# Nanobody design against sulfur carrier protein ThiS

Target, ThiS from a Nitrososphaeria archaeon: MTKVRTKYLAAMREFTEKPGEEIELPENATITTYIEEILKRYPEAKKYLLSNDGKLRDGINVAVNGDVVPRSRYEQTLLRDGDEVVIIPPIAGG

Starting nanobody, numbered sequentially along the chain: QVQLQESGGGLVQAGGSLRLSCAASGSISSKATRGWYRQAPGKQREFVAISYGGIRIYAGSVKGRFTISRDNAKNTVYLQMNSLEPEDTAVYYCNVYQDFEDYWGQGTQVTVSA

Computed backbone of the complex, before any changes:
């Protein structure tokens, strides 16, 4: 089991009703595994995170230990115990 | 262990500006989430602005008008509020989340008159 820390920013805090938590994931969990677990726990977030075709919405990103990871790498990016994994909501244009 | 103290609220006419300050006692990690939330009478608390590392996130209703910033040496986060509208009237709360602990200030009233 791999334990990661997460934080819920903006609308994600509203959907989960918490500021963050520790999440247990199976061994060899990737960023994709993390996203699937979030959607399993909080199905209300599905329309916020996924487009109608089931893909992650263009404005949504994931950061690992503060570094935004390119989407092409989500299925290959392994998570380690103690990693911080955070869904970054769309950044409002200024 | 962390205590938050907001200041800078008050009464201002529409179109005016205010700067809110949130001073923290205790140690705040560089990885902490810092933010401002607001609650108008009879409404649910809503997010206004969030700072997470180098990332800044704003509610759509305040984008382009409000700016979150911080001074790490003073352990203080700010909310610069420009072009204020009556709909911005609310109690504004400072928030810090770190190490599984969620800290809130007591709130500061902002009232924007037409």
């Amino acid at each position: 089991m791999t334990k990661v820390r997460t934080k819920y920013l903006a609308a994600m805090r509203e959907f989960t009703e918490k500021p963050g938590e520790e999440i247990e994931l199976p061994e060899n969990a990737t960023i994709t595994t993390y996203i699937e677990e979030i959607l399993k726990r909080y199905p209300e977030a599905k329309k916020y995170l996924l487009s109608n075709d089931g893909k992650l919405r263009d404005g949504i990103n994931v950061a690992v230990n503060g570094d935004v990871v390119p989407r092409s790498r989500y299925e290959q990016t392994l998570l380690r115990d103690g990693d911080e994994v955070v869904i970054i909501p769309p950044i409002a244009g200024g | 262990q962390v205590q938050l103290q907001e200041s800078g609220g008050g009464l201002v006419q529409a179109g005016g500006s205010l700067r809110l300050s949130c001073a923290a006692s205790g140690s705040i990690s560089s990885k902490a989430t810092r933010g401002w939330y607001r609650q108008a009478p009879g409404k649910q608390r809503e997010f206004v602005a969030i700072s997470y590392g180098g990332i800044r996130i704003y509610a759509g209703s305040v984008k382009g008008r409000f700016t979150i910033s911080r001074d790490n040496a003073k352990n203080t986060v700010y909310l610069q509020m420009n072009s204020l509208e009556p709909e911005d009237t609310a109690v504004y709360y400072c928030n810090v989340y770190q190490d599984f602990e969620d800290y809130w200030g007591q709130g500061t009233q902002v009232t924007v008159s037409a």

All structures and binding outcomes here are computed predictions, not measurements.

Step 1. Binding after K31->R + I55->Y was predicted to be stronger, and this variant became the current lead. In CDR1, R31 kept the backbone hydrogen bond to target K7, adding a salt bridge to target E84 and a hydrogen bond to the target's N65 backbone. In CDR2, I55 had packed only against target I88, whereas the larger tyrosine also covered V68 and I91. Either gain could have outweighed the loss of binder I50's packing.

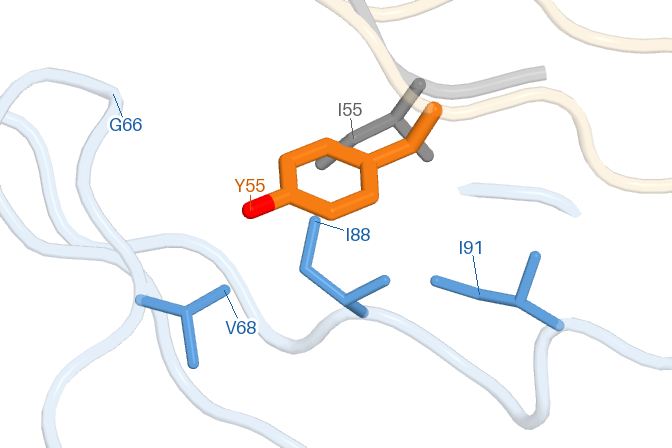
I55->Y beside target G66, V68, I88 and I91, with the old side chain gray, the new one orange and target residues blue. Throughout, dashed lines are the polar contacts of just the one model drawn; the text follows the consensus of the predictions, so the two can differ.

Step 2. The Y52->V + Y55->L + N95->K variant was predicted to associate far less readily than the current lead, and could not be placed reliably. In CDR2, Y52 had covered target L9, V86 and I88 and hydrogen-bonded to E84. In CDR3, N95 had hydrogen-bonded to target R13, which a lysine might repel.

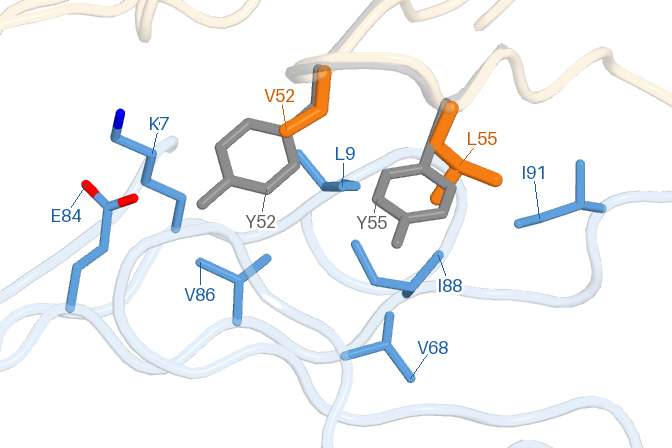
Y52->V + Y55->L overlaid on the lead's pose, near target L9, V68, E84 and I88.

Step 3. When Y55->I + I57->D + Y97->E was modeled, the complex was greatly destabilized. I55 lost target I91, and aspartate at CDR2 position 57 gave up isoleucine's packing on target L9 and P89. In CDR3, Y97 had lain against target K7, P19 and G20; glutamate kept P19 and formed a salt bridge with K7, which apparently could not offset the lost nonpolar contact.

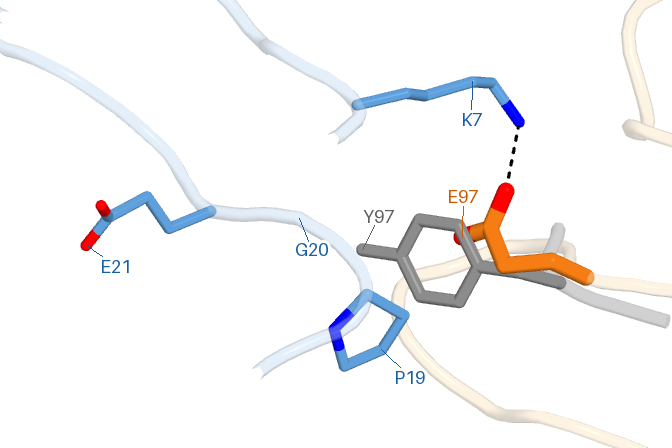
Y97->E beside target K7, P19, G20 and E21.

Step 4. The predicted effect of R31->K + Y58->K + F100->I was strongly unfavorable. Lysine at 31 kept the positive charge but lost the salt bridge to target E84. In CDR3, F100 had packed against target R5, E21 and E22, while isoleucine found no lasting contact. CDR2 position 58 only grazed the target with either residue.

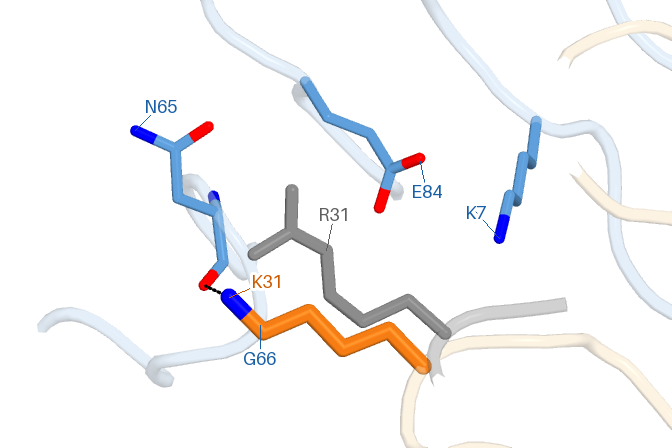
R31->K beside target K7, N65, G66 and E84.

Step 5. Predicted binding after R31->Q + Y52->I + R56->I was much weaker, with no dependable binding mode. Neutral glutamine could not form R31's salt bridge, and isoleucine lacked Y52's hydroxyl, so both polar links to target E84 were presumably lost. R56, in CDR2, had only brushed target I91.

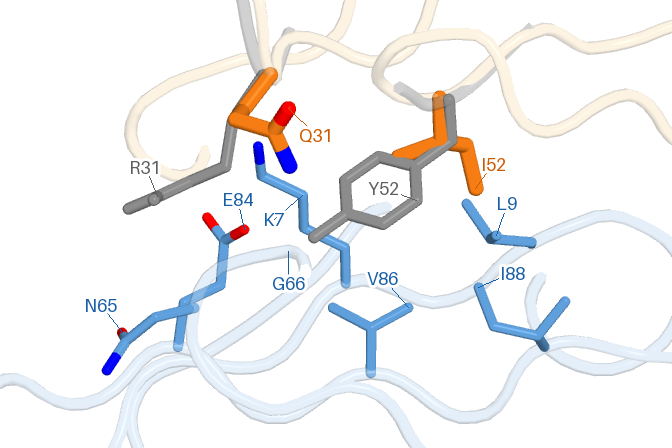
Y52->I + R31->Q overlaid on the lead's pose, near target K7, N65, E84 and V86.

Step 6. The Y52->F + Y97->V + D102->N variant was expected to associate much less readily, and its placement was uncertain. The replacements removed the hydroxyl that bonded to target E84, the ring lying on target P19, and the CDR3 charge that paired with target R13. Their effects could not be separated.

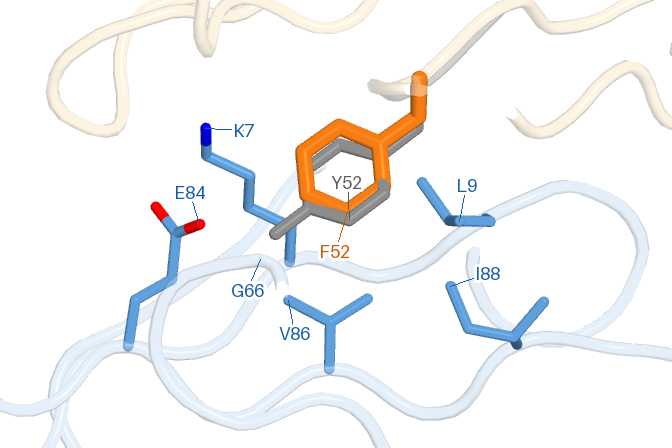
Y52->F overlaid on the lead's pose, near target L9, E84, V86 and I88.

Step 7. With T33->R + Y55->F + F100->N, the modeled complex was severely destabilized and had no reliable geometry. T33, in CDR1, had packed against target L9, where a long, charged arginine may fit poorly. Asparagine also removed the ring at 100, while the change at 55 removed only a hydroxyl.

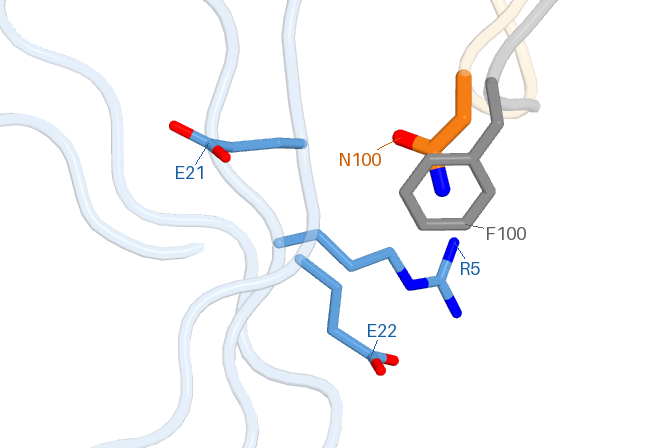
F100->N overlaid on the lead's pose, near target R5, E21 and E22.

Step 8. T33->Y + D102->V gave a strongly unfavorable prediction, without a trustworthy placement. Tyrosine may have been too bulky for threonine's place beside target L9, and valine could not reproduce the salt bridge from D102 to target R13.

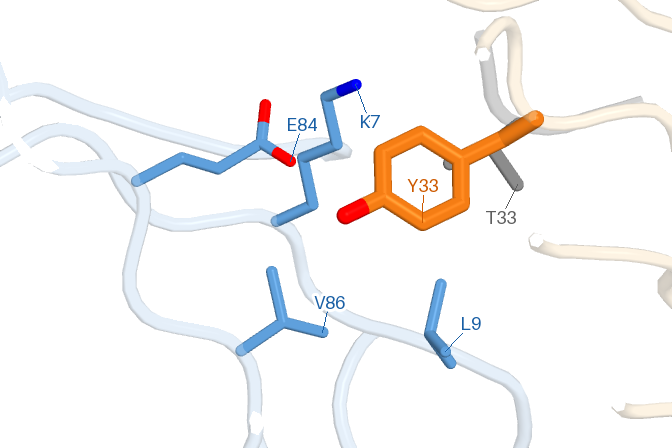
T33->Y overlaid on the lead's pose, near target K7, L9, E84 and V86.

Step 9. Binding after Y52->F + R56->E was computed to be far weaker, and no clear binding mode emerged. Phenylalanine could not hydrogen-bond to target E84 as Y52 had, but the charge reversal at 56 may also have mattered, despite that residue's marginal contact.

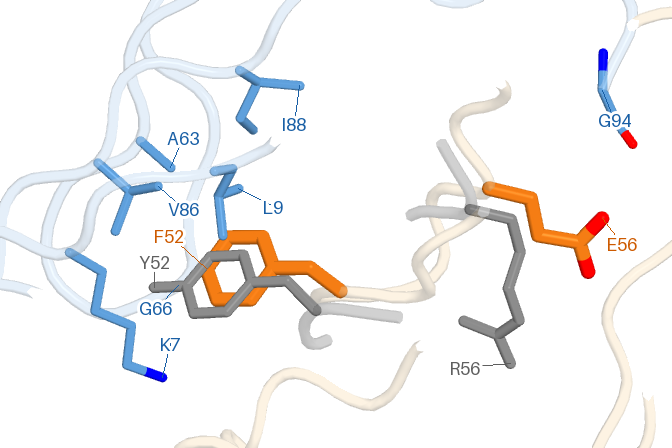
Y52->F + R56->E with target K7, L9, V86, I88 and G94.

Step 10. The G53->E + Y55->I + Y97->F variant was predicted to associate far less readily, with its position on the target unresolved. G53 had made no persistent contact, though glycine may permit a CDR2 turn that glutamate strains. The other replacements removed the ring over target V68 and I91 and the hydroxyl of Y97.

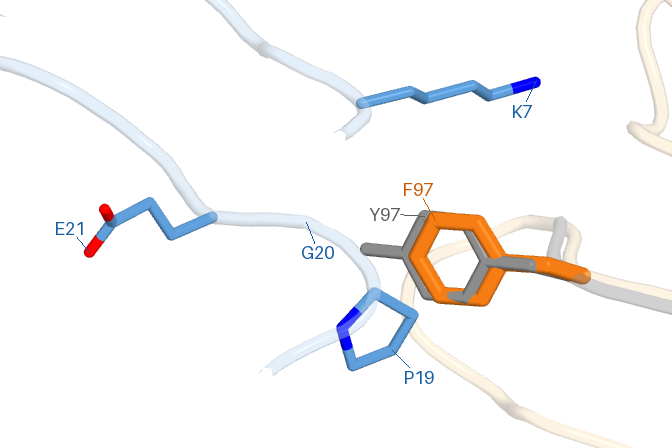
Y97->F with target K7, P19, G20 and E21.

Step 11. When I57->V + Y97->A + F100->Y was modeled, the complex was destabilized. V57 kept target P89 but lost L9, and alanine hardly reached the surface Y97 had covered. Y100 still packed on target R5 and E21, trading E22 for G20. The binder also lost its hydrogen bonds from R31 to target K7 and from N95 to target R13.

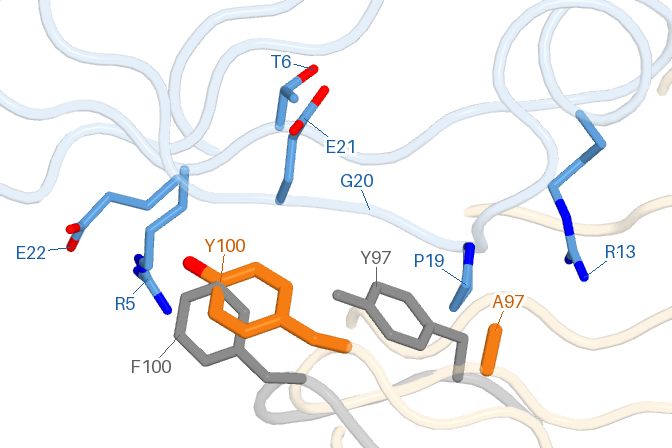
F100->Y + Y97->A beside target R5, R13, P19, G20, E21 and E22.

Step 12. The computed effect of Y97->Q + F100->L was strongly unfavorable. Q97 hydrogen-bonded to target R13 and the P19 backbone but stopped packing on K7 and G20. L100 lay on target G20 and E21, losing R5 and E22. The new hydrogen bonds seemed a poor substitute for broad aromatic faces.

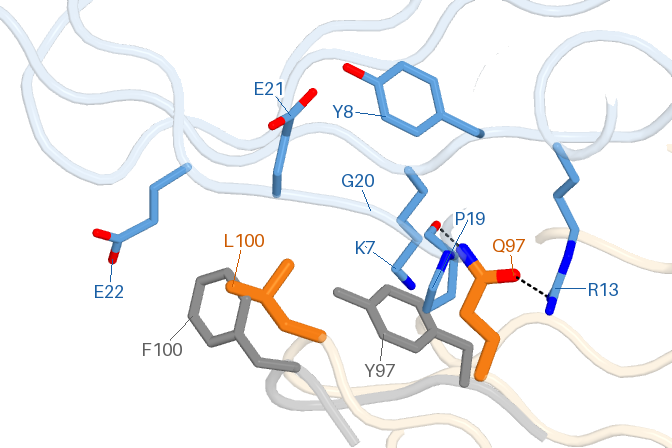
Y97->Q + F100->L beside target K7, R13, P19, G20, E21 and E22.

Step 13. Binding after Y52->L + Y55->F + N95->E was predicted to be stronger, making this the current lead. E95 turned the hydrogen bond with target R13 into a salt bridge, and framework Y37 gained a hydrogen bond to the same arginine. L52 packed on target K7, L9 and V86 but lost I88 and E84, while F55 kept target V68 and I88 and traded I91 for A63. The charge pair plausibly helped, though it was not tested alone.

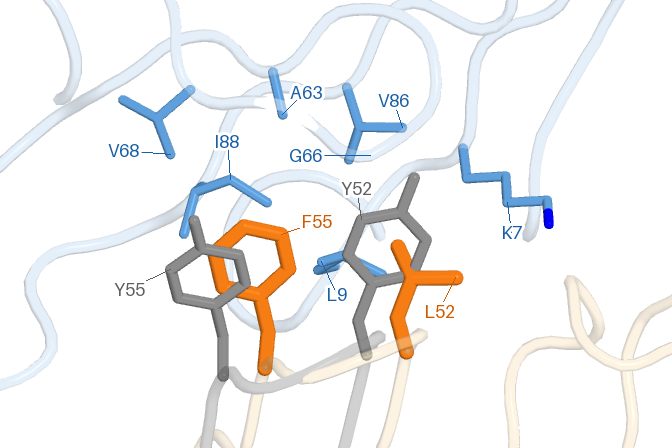
Y52->L + Y55->F beside target K7, L9, A63, V68, V86 and I88.

Step 14. The T33->V + L52->Y variant was predicted to associate more readily and became the current lead. T33 had by then only skimmed target K7 and L9; valine, similar in size but nonpolar, packed against both. The restored Y52 regained target I88 and the hydrogen bond to E84. Either replacement could explain the gain.

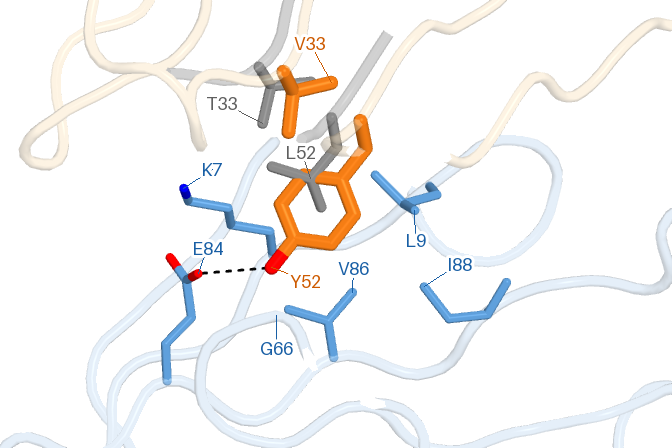
L52->Y + T33->V beside target K7, L9, E84, V86 and I88.

Step 15. With I50->V + Y52->P, the modeled complex was greatly destabilized and could not be positioned with confidence. Both CDR2 residues had packed on target L9. Valine shortened one, while proline removed the other's ring and hydroxyl and may have distorted the loop.

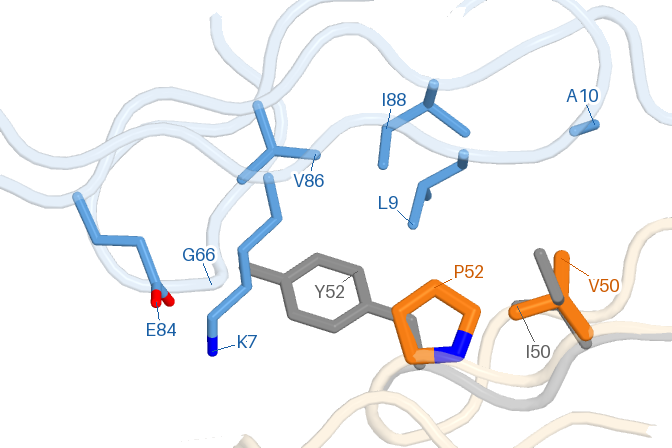
Y52->P + I50->V overlaid on the lead's pose, near target L9, A10, E84 and V86.

Step 16. The prediction for I57->A + F100->Y was strongly unfavorable. Alanine no longer packed on target L9 and P89, and binder F55 took up those contacts at the expense of target V68, as though filling the gap. Y100 kept target R5 and E22 but lost E21, and binder D102 lost its salt bridge to target R13.

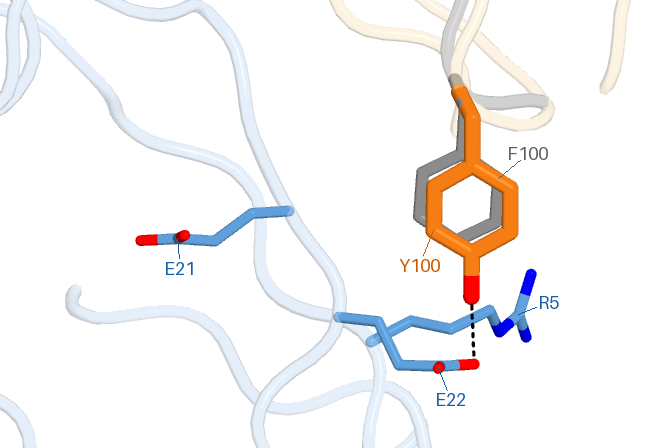
F100->Y beside target R5, E21 and E22.

Step 17. Predicted binding after E95->G + D102->E was weaker. E102 preserved aspartate's salt bridge to target R13 and its packing on P19. Glycine gave up position 95's salt bridge to R13, and binder Y37's hydrogen bond went with it, which made this the likelier cause.

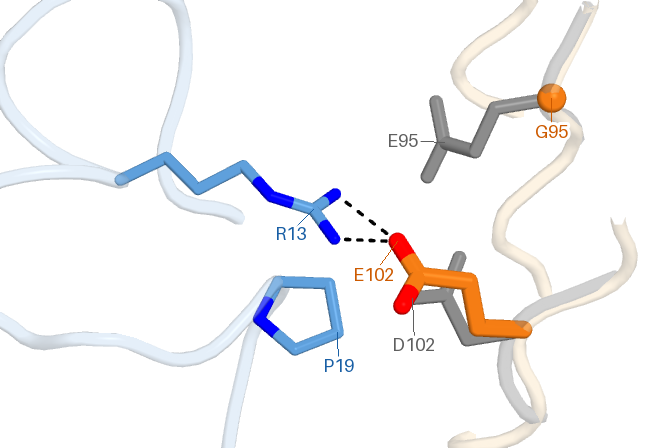
D102->E + E95->G beside target R13 and P19.

Step 18. The Y52->V + E95->N + F100->K variant was expected to associate much less readily, and its docking was unreliable. It lacked the tyrosine bonded to target E84 and an acid facing target R13, and it swapped a ring for a positive charge near target R5.

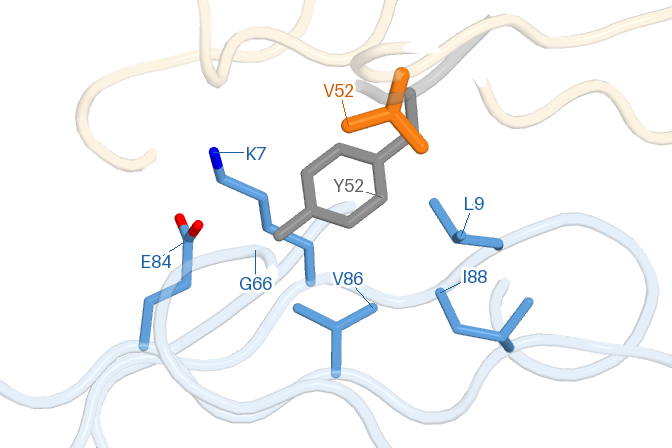
Y52->V overlaid on the lead's pose, near target L9, E84, V86 and I88.

Step 19. When Y52->N + E95->Y was modeled, the complex was severely destabilized, with no credible orientation. Small, polar asparagine was probably a poor cover for target L9, V86 and I88, and tyrosine at 95 offered target R13 no countercharge.

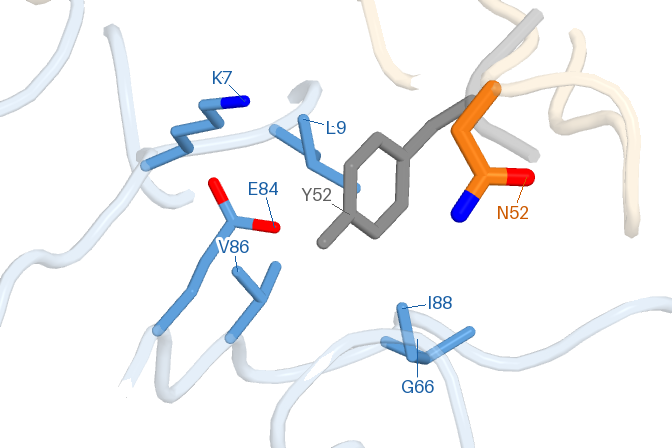
Y52->N overlaid on the lead's pose, near target L9, E84, V86 and I88.

The best design came from step 14 and differed from the start by K31->R + T33->V + I55->F + N95->E. Its interface was modeled with confidence, and its predicted binding was far stronger than the starting design's.

Final sequence: QVQLQESGGGLVQAGGSLRLSCAASGSISSRAVRGWYRQAPGKQREFVAISYGGFRIYAGSVKGRFTISRDNAKNTVYLQMNSLEPEDTAVYYCEVYQDFEDYWGQGTQVTVSA

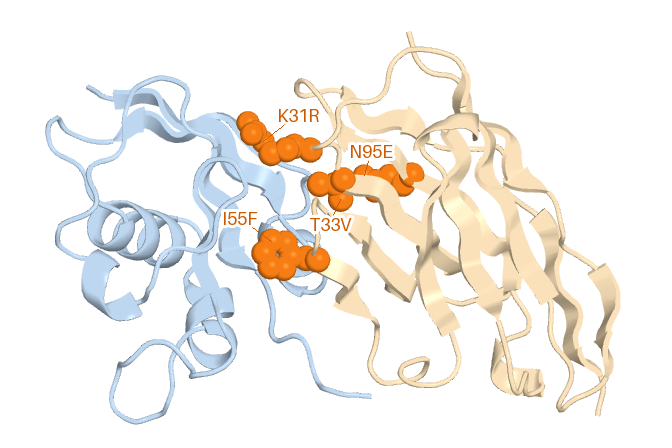
The whole final complex, with the target pale blue, the binder pale orange and side chains that differ from the start as orange spheres.

The predictions favored nonpolar cover for target L9, V68, V86, I88 and P89, supplied by a small valine at binder 33, isoleucines at 50 and 57, tyrosine at 52 and an aromatic ring at 55. Leucine was the only alternative at 52 that appeared in an improved design. They also favored matched charges: binder R31 against target E84, and acids at binder 95 and 102 against target R13. Binder Y97 and F100 provided flat faces for target K7, P19 and G20 and for target R5, E21 and E22, respectively.

The changes to avoid, on these predictions, were bulky residues at binder 33, shorter or charged ones at 57, replacement of Y97 or F100, and loss of the charges facing target R13 and E84. Every step combined replacements, so these preferences remained inferences rather than isolated effects.